The target was a DUF1801 domain-containing protein from Nocardioidaceae.

Target sequence: MAAGTTAPTGASVDDFVTRLVDPQQREDCRRLIALMSRISGHPPVMWGPSIIGFDTYHYRYESGREGDMCTLGFAPRNRDLAIYFVNGLSLYAHELENLGPHRAAKTCLYVRRLDGVDLDVLTRMLTHAYADITARHGQLGRAE

Starting minibinder sequence: DKAREELLKILIKQIRDNWLDEDGIAYLFLMQGIAVTDNSYIVDFKGKTFVVSKEELMEGVKQ

A model of the two together, with the target as the first chain:
Amino acid sequence: MAAGTTAPTGASVDDFVTRLVDPQQREDCRRLIALMSRISGHPPVMWGPSIIGFDTYHYRYESGREGDMCTLGFAPRNRDLAIYFVNGLSLYAHELENLGPHRAAKTCLYVRRLDGVDLDVLTRMLTHAYADITARHGQLGRAE
Amino acid sequence: DKAREELLKILIKQIRDNWLDEDGIAYLFLMQGIAVTDNSYIVDFKGKTFVVSKEELMEGVKQ
């Protein structure tokens, strides 16, 4: 596959979620879909084998490389949900202190179950991240 | 090659620091201007273009 292969796959989000083995993970995915769809105003779309994404933004770098990627996205994993904050989780240090159980890397937030998470806090984080990412010229610069 | 070795260390660190699987790698690398092919990542670094195989990179991550 050539460069720029992260375009939407056309695969059904509902089928993907339905085949998840853990019923609580299925429920959490549907809750996140509802939340992120409301925040972005866009329906869920599969990006690659496991990423459920919302909206599309175009990026272009100094090298001339360009492409599309979802503005917000998450992926269910074996034991948790990976929620992507491409603008960086360091912006949300205060929110993370009040979020509930999680593990935070630089750009990836991992939660085991939404039941333990303060969804008002998560909503504020995702709402800000969506606005922040959308406000850029479609380029977030190089990581690190 | 010092630049290639430095690039590999940077990419490996990103994968480890974010606990990425293959889809997460593709997402976050594309956001940095790294092209993703079936078997490789194409990276502009310090004025040169490097081709890093997925196998090579993941082998480094296992260290």

All structures and changes in binding described here were predicted by computer, and none was measured in the lab.

## Mutant 1: L20K and L30V

The binder's loop residue L20 grazed target C108 and Y110, while L30, in helix 2, rested against target T6, Y59 and M69. With L20K and L30V applied, binding was predicted to weaken. The mutant could not be placed reliably on the target, and neither mutation could be blamed alone. The starting design remained the template, the best design so far and the basis for the next mutant.

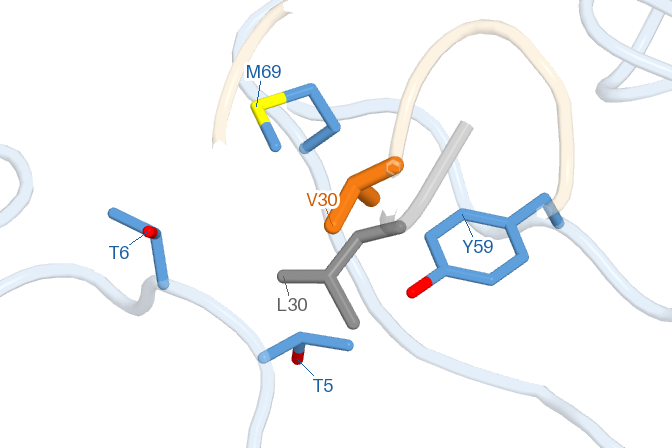
L30V beside target T5, T6, Y59 and M69, with the old side chain in gray, the new one in orange and target residues in blue. These views use one predicted model apiece and draw its polar contacts as dashes; the text follows the consensus of the predictions, so the two can differ.

## Mutant 2: W19D and D21E

In the binder's loop, W19 lay against target R103 and Y110 and hydrogen-bonded to Y110 through its backbone, while D21 brushed target R77. The predicted verdict on W19D with D21E was that they destabilized binding. No dependable binding arrangement emerged. Losing the broad tryptophan ring was a plausible cause, although D21E may have contributed.

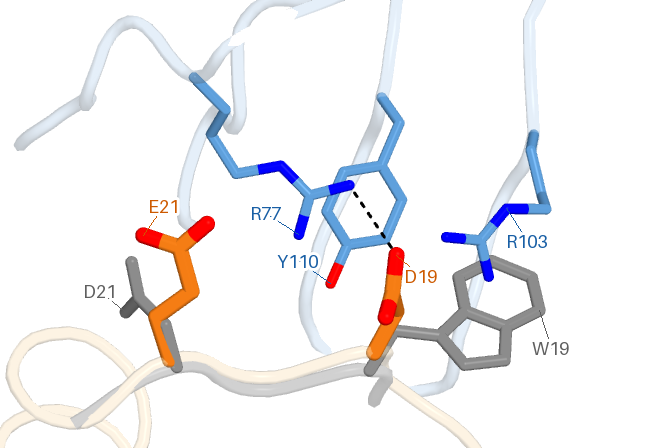
W19D and D21E with target R77, R103 and Y110.

## Mutant 3: L30A

L30A shortened the helix 2 leucine that sat against target T6, Y59 and M69. The computed outcome for binding was an improvement. Alanine only skimmed those same residues, so added contact at this position did not explain the gain. A small nonpolar side chain may have let the helix settle more comfortably, and alanine also favors helical structure. This mutant became the template.

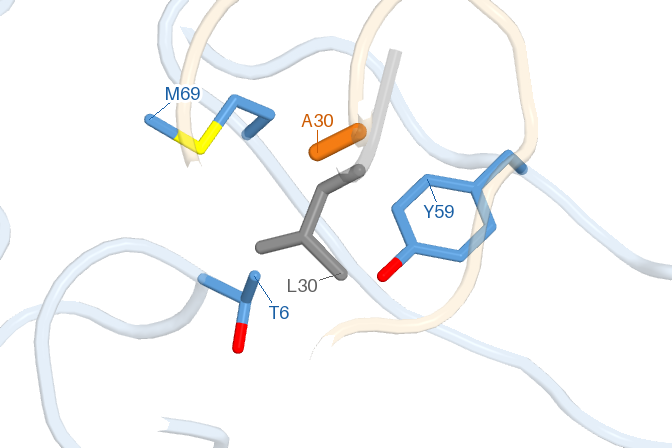
L30A with target T6, Y59 and M69.

## Mutant 4: D17E and L28V

In the template, D17 of helix 1 lightly touched target A105 and K106, and L28 of helix 2 grazed target V86, T107 and C108. With D17E and L28V applied, binding was expected to strengthen. E17 only brushed A105, and V28 skimmed target Y84, T107 and C108. Binder N18 and V36 lost their packing against target C108 and T6, respectively. These contacts did not explain the gain, and both mutations were carried forward together.

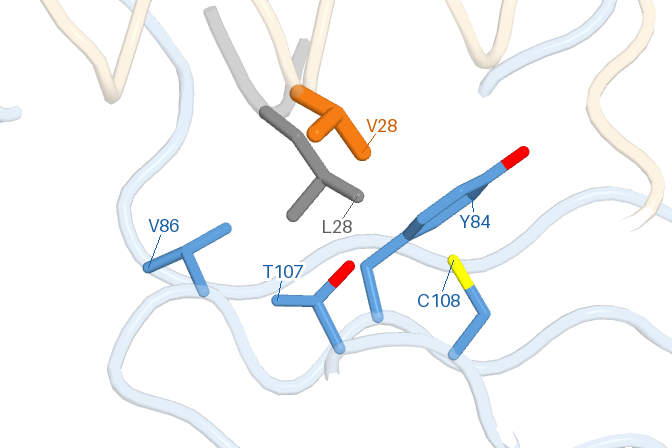
L28V with target Y84, V86, T107 and C108.

## Mutant 5: A26M

A26, in the binder's helix 2, scarcely reached target T6 and M69. The prediction judged A26M strongly stabilizing for binding. Methionine packed against target T6, G48 and M69, and neighboring binder Y27 gained hydrogen bonds to the backbone of target T71 and G73. The long, flexible side chain probably filled space that alanine had left empty and helped seat the tyrosine. A26M joined the template.

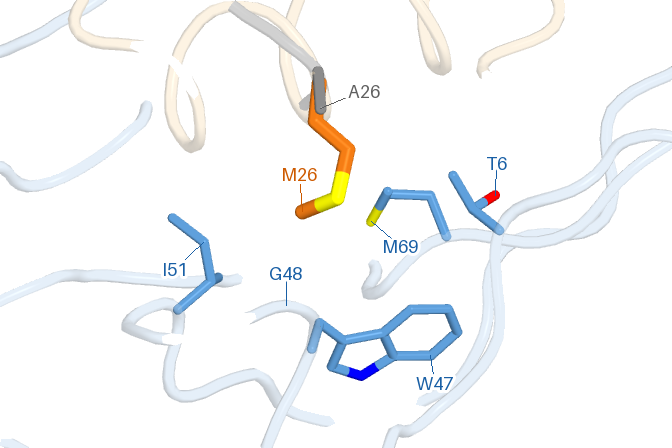
A26M with target T6, W47, G48, I51 and M69.

## Mutant 6: W19D and Y27F

Binder W19 now lay against target R103, A104, A105 and Y110. Binder Y27 nestled among target I51, M69, C70, G73, Y84 and V86, hydrogen-bonding to the backbone of C70, T71 and G73. Making W19D and Y27F brought a large decline in predicted binding.

D19 formed salt bridges with target R77 and R103 but kept only the R103 packing. F27 retained most of the ring contacts but, lacking a hydroxyl, lost the hydrogen bonds. Binder M26 also came away from target G48 and M69, and binder E17 lost a salt bridge to target K106. Either mutation could have driven the decline.

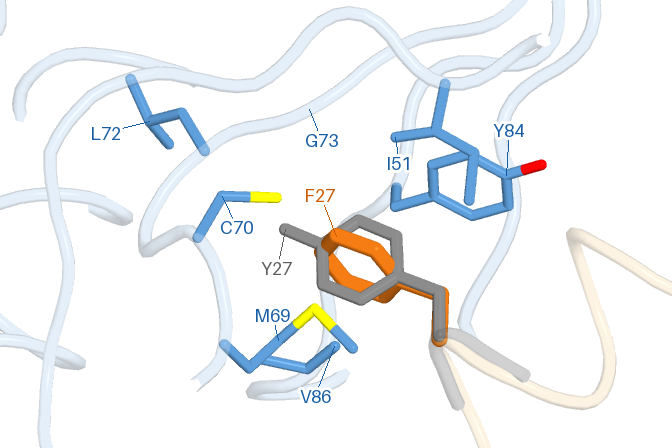
Y27F with target I51, M69, C70, G73, Y84 and V86.

## Mutant 7: Y27D

Y27D replaced the binder tyrosine that reached past target I51, M69 and V86 to the backbone of C70, T71 and G73. With this mutation, binding was predicted to weaken. D27 hydrogen-bonded to target S50 and Y84 and formed a salt bridge with R77, but the binder shifted, and its W19 lost backbone hydrogen bonds to target R77 and Y110. The new polar contacts apparently could not replace a ring that filled this largely nonpolar pocket.

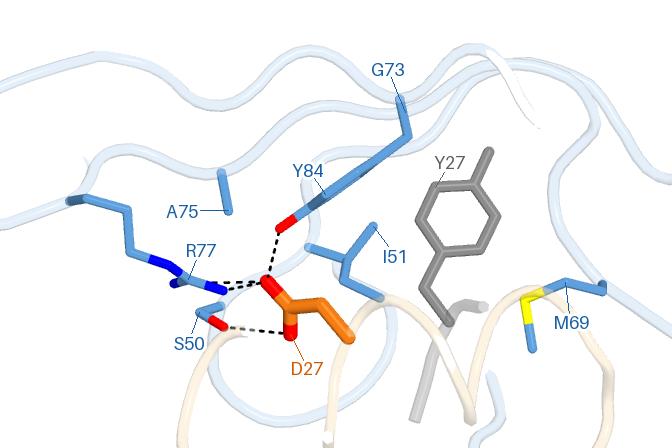
Y27D with target S50, I51, M69, G73, R77 and Y84.

## Mutant 8: N18K

N18, in the binder's helix 1, touched target A105 and hydrogen-bonded to the K106 and T107 backbone and the T107 side chain. Its own backbone bonded to target Y110. The computed verdict on N18K was a severe destabilization of binding. The mutant's position on the target was uncertain. Asparagine's short amide can both donate and accept hydrogen bonds, a role that a long, positive lysine probably could not fill.

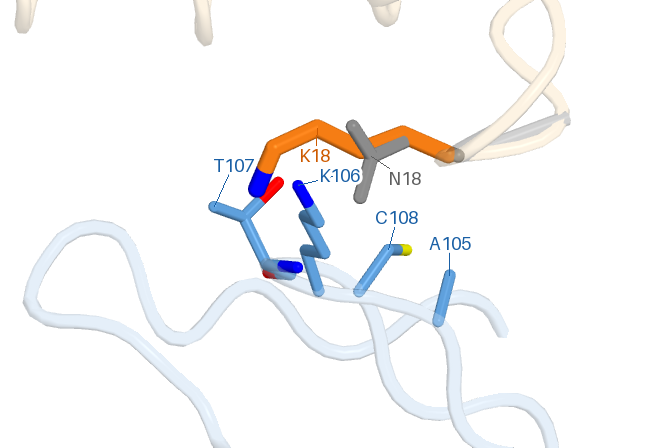
N18K laid onto the template's pose, with target A105, K106, T107 and C108.

## Mutant 9: V36F

The binder's loop residue V36 leaned on target T6 and made a backbone hydrogen bond to T5. Changing it to phenylalanine produced a steep fall in modelled binding. F36 still met T6, but its backbone bonded to that of target G4 instead. The bulkier ring may have disturbed the loop's alignment with the target, though this modest rearrangement did not fully explain so large a loss.

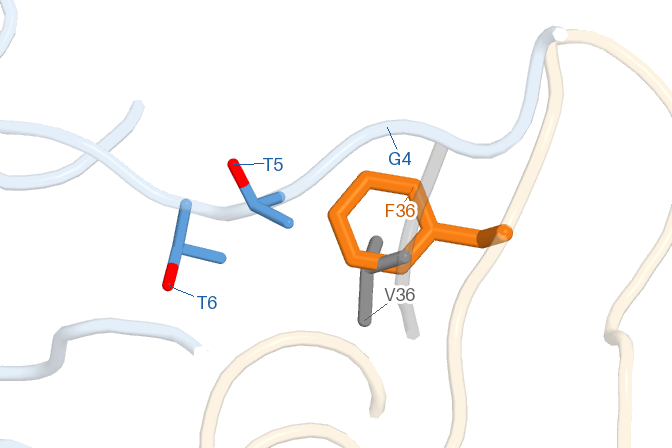
V36F with target G4, T5 and T6.

## Mutant 10: A30N

The template's A30 now fitted against target Y59 and M69. With A30N applied, binding was expected to weaken greatly. No reliable complex was obtained. Asparagine is larger, more polar and less suited to a helix than alanine, so it was probably a poor match for a snug site against aromatic and methionine side chains.

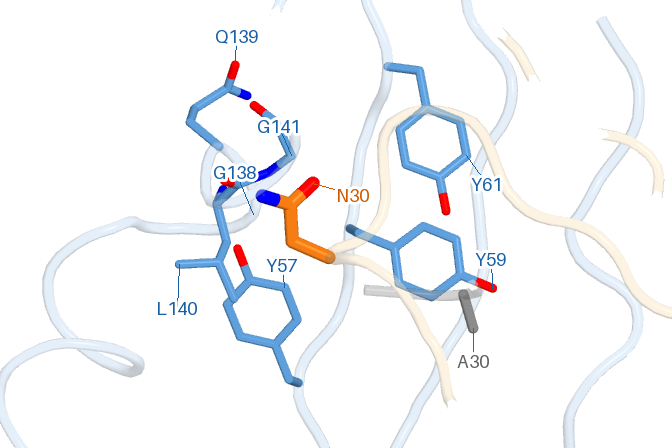
A30N laid onto the template's pose, with target Y57, Y59, Y61 and L140 among the residues drawn.

## Mutant 11: W19D and I42E

Binder W19 covered target R103, A104, A105 and Y110, while I42, in strand 1, lay along target R65. Together, W19D and I42E were computed to be destabilizing for binding. D19 formed salt bridges with target R77 and R103, as did E42 with R65, but packing against A104 and A105 disappeared, along with that of binder M26 against target G48. Charge pairing seemingly did not repay the lost nonpolar contact, although the effects of the two mutations could not be separated.

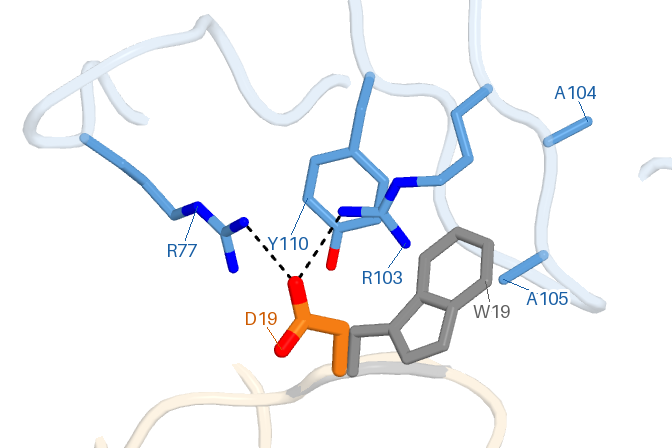
W19D with target R77, R103, A104, A105 and Y110.

## Mutant 12: G24S

G24, in the binder's helix 2, made only glancing contact with target Y84. The predicted outcome of G24S was a large decline in binding. Serine pressed against Y84 and hydrogen-bonded to it, while binder Y27 lost its bond to the target G73 backbone. Even a small side chain may have nudged the helix out of its preferred fit, costing more than the new bond supplied.

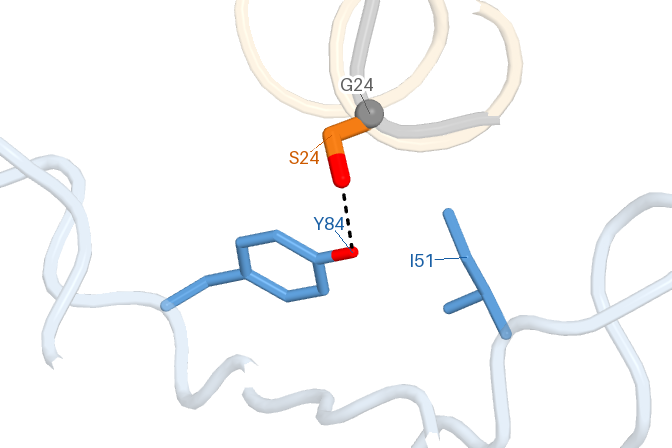
G24S with target I51 and Y84.

## Mutant 13: A30F

A30F put an aromatic ring where the binder's methyl group had met target Y59 and M69. With this mutation, the hold on the target was predicted to weaken sharply. The binder had no well-defined placement. Crowding was the likely reason, consistent with alanine having outperformed leucine: a residue here apparently had to be small as well as nonpolar.

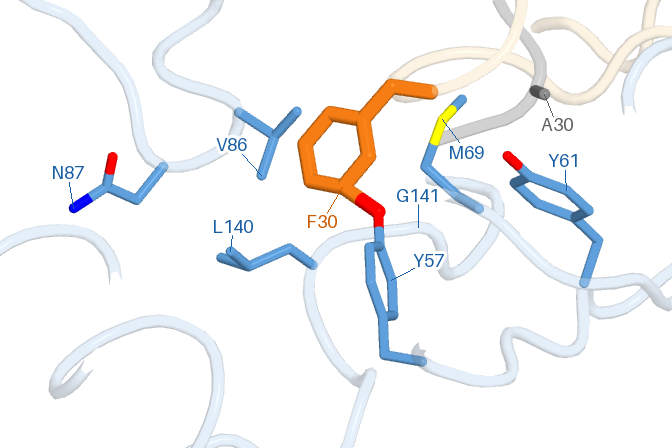
A30F with target Y57, Y61, M69, V86 and L140.

## Mutant 14: D23G

D23, in the binder's helix 2, sat against target P49 and I51 and hydrogen-bonded to both the backbone and side chain of S50. The modelled verdict was that D23G greatly destabilized binding. Glycine merely grazed target I51 and Y84. Binder Y27 also lost its hold on target G73, and binder D44 its hydrogen bond to target S63. The aspartate had probably anchored the helix to the S50 loop, and glycine's flexibility may have added to the cost.

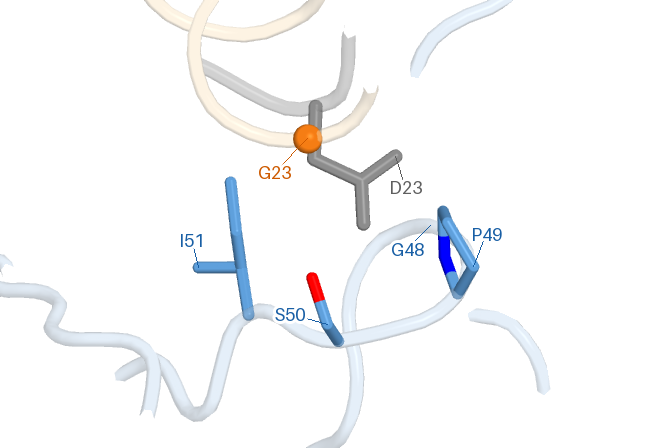
D23G with target G48, P49, S50 and I51.

## Mutant 15: G33L and T37Q

The binder's loop residues G33 and T37 made backbone hydrogen bonds to target Y61 and T5, respectively. Introducing G33L and T37Q led to a major drop in predicted binding. The complex was too uncertain for its contacts to be read. Glycine permits backbone angles that leucine disfavors, so the loop may have changed shape, but T37Q could also have been responsible.

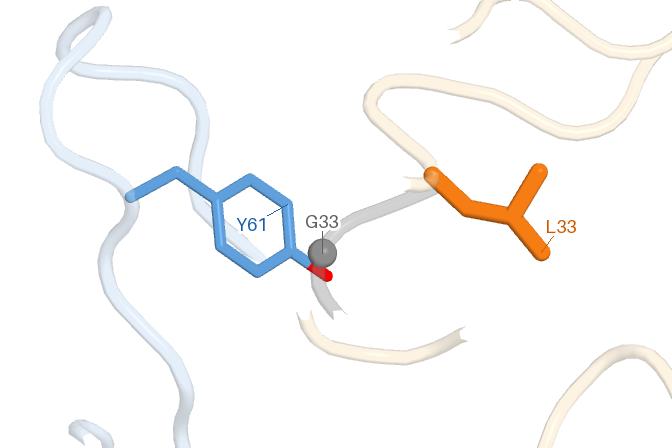
G33L laid onto the template's pose, with target Y61.

## Mutant 16: Y27R

Y27R exchanged the binder ring lying among target I51, M69, Y84 and V86 for a long, positive side chain. With it in place, binding was expected to weaken substantially. No trustworthy pose resulted. Arginine had ample reach, but burying its charge in this pocket was probably costly. Neither charge tried here matched tyrosine.

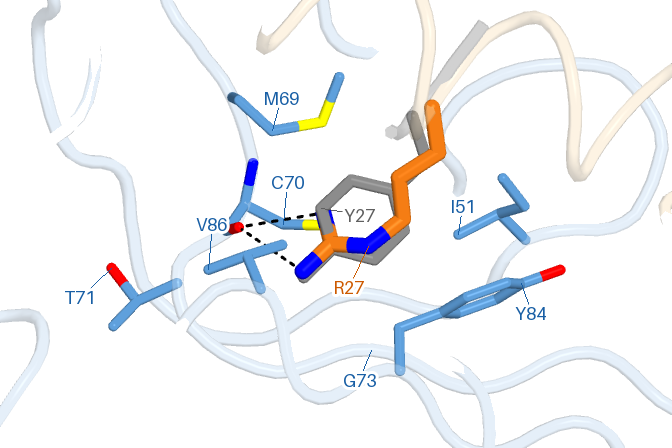
Y27R with target I51, M69, C70, T71, G73, Y84 and V86.

## Mutant 17: D21Y

The binder's loop residue D21 only brushed target R77 and Y84. D21Y was computed to be highly destabilizing for binding. Tyrosine found no consistent target contact, and binder M26 lost its packing against target G48. The contacts left the size of the loss unexplained, though aspartate may have supported the loop's shape or offered a useful negative charge near R77.

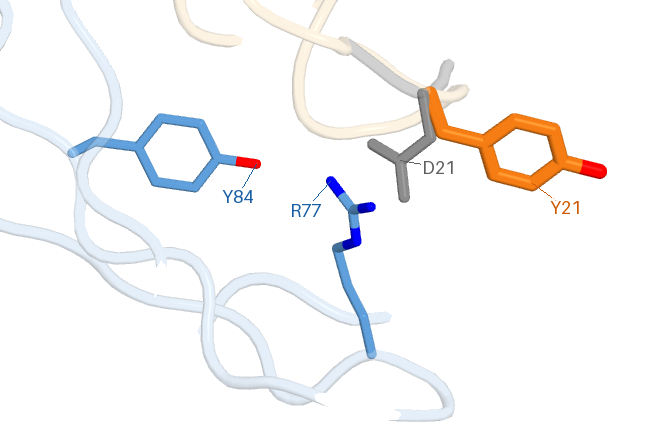
D21Y with target R77 and Y84.

## Mutant 18: M31L

M31, in the binder's helix 2, lay across target Y57, M69 and V86. The change M31L gave a large decline in predicted binding. Leucine kept only the V86 packing, although its backbone and that of binder Q32 gained hydrogen bonds to target Y61. Farther off, binder E17 lost its salt bridge to target K106, and binder N18 its bonds to target T107. Branched leucine probably could not reproduce methionine's reach, so the template was kept.

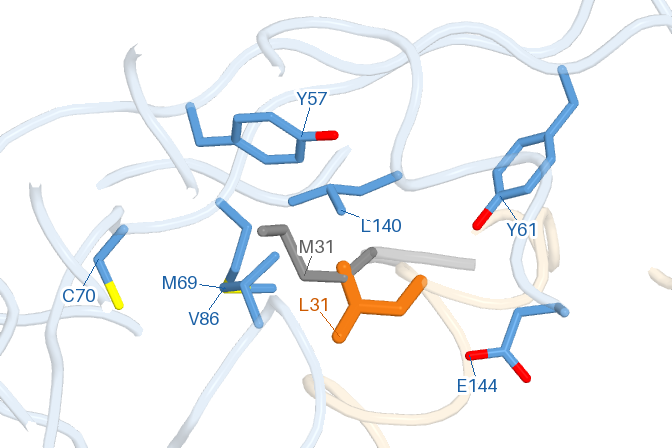
M31L with target Y57, Y61, M69, C70 and V86.

## The resulting design

The best design overall was mutant 5, which carried D17E, A26M, L28V and L30A and was predicted to bind far better than the start.

Final sequence: DKAREELLKILIKQIRENWLDEDGIMYVFAMQGIAVTDNSYIVDFKGKTFVVSKEELMEGVKQ

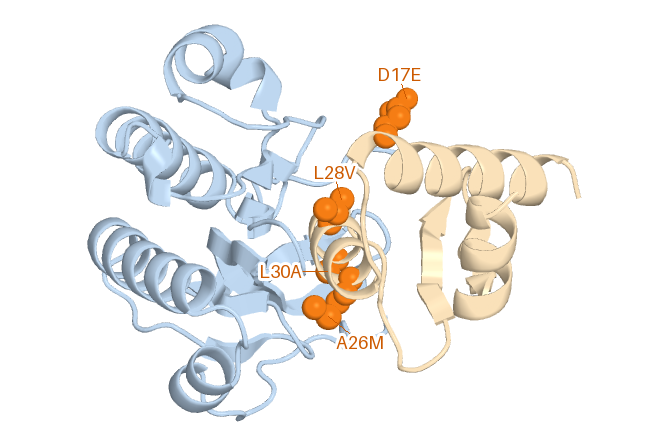
The whole final complex, with the target in pale blue, the binder in pale orange and side chains that differ from the start as orange spheres.

The predictions favored an interface built around the binder's helix 2. There they preferred Y27, with a ring for the nonpolar pocket and a hydroxyl for the target backbone, and long, flexible methionines at 26 and 31 around target M69. Aspartate at 23 held the target's S50 loop. Small residues mattered too, with glycine preferred at 24 and alanine at 30.

Outside that helix, the favored binder kept the N18 amide against target K106 and T107, and probably needed the W19 ring against R103 and Y110, although W19 was never changed alone. It also kept D21, a loop containing G33, V36 and T37, and I42 and D44 beside target R65. E17 and V28 were supported only as a pair.

The predictions argued against added bulk at binder positions 24, 30 and 36, a polar residue at 30, charge at 27, lysine at 18, tyrosine at 21, glycine at 23 and leucine at 31. They also disfavored adding salt bridges or hydrogen bonds at the expense of the existing close fit.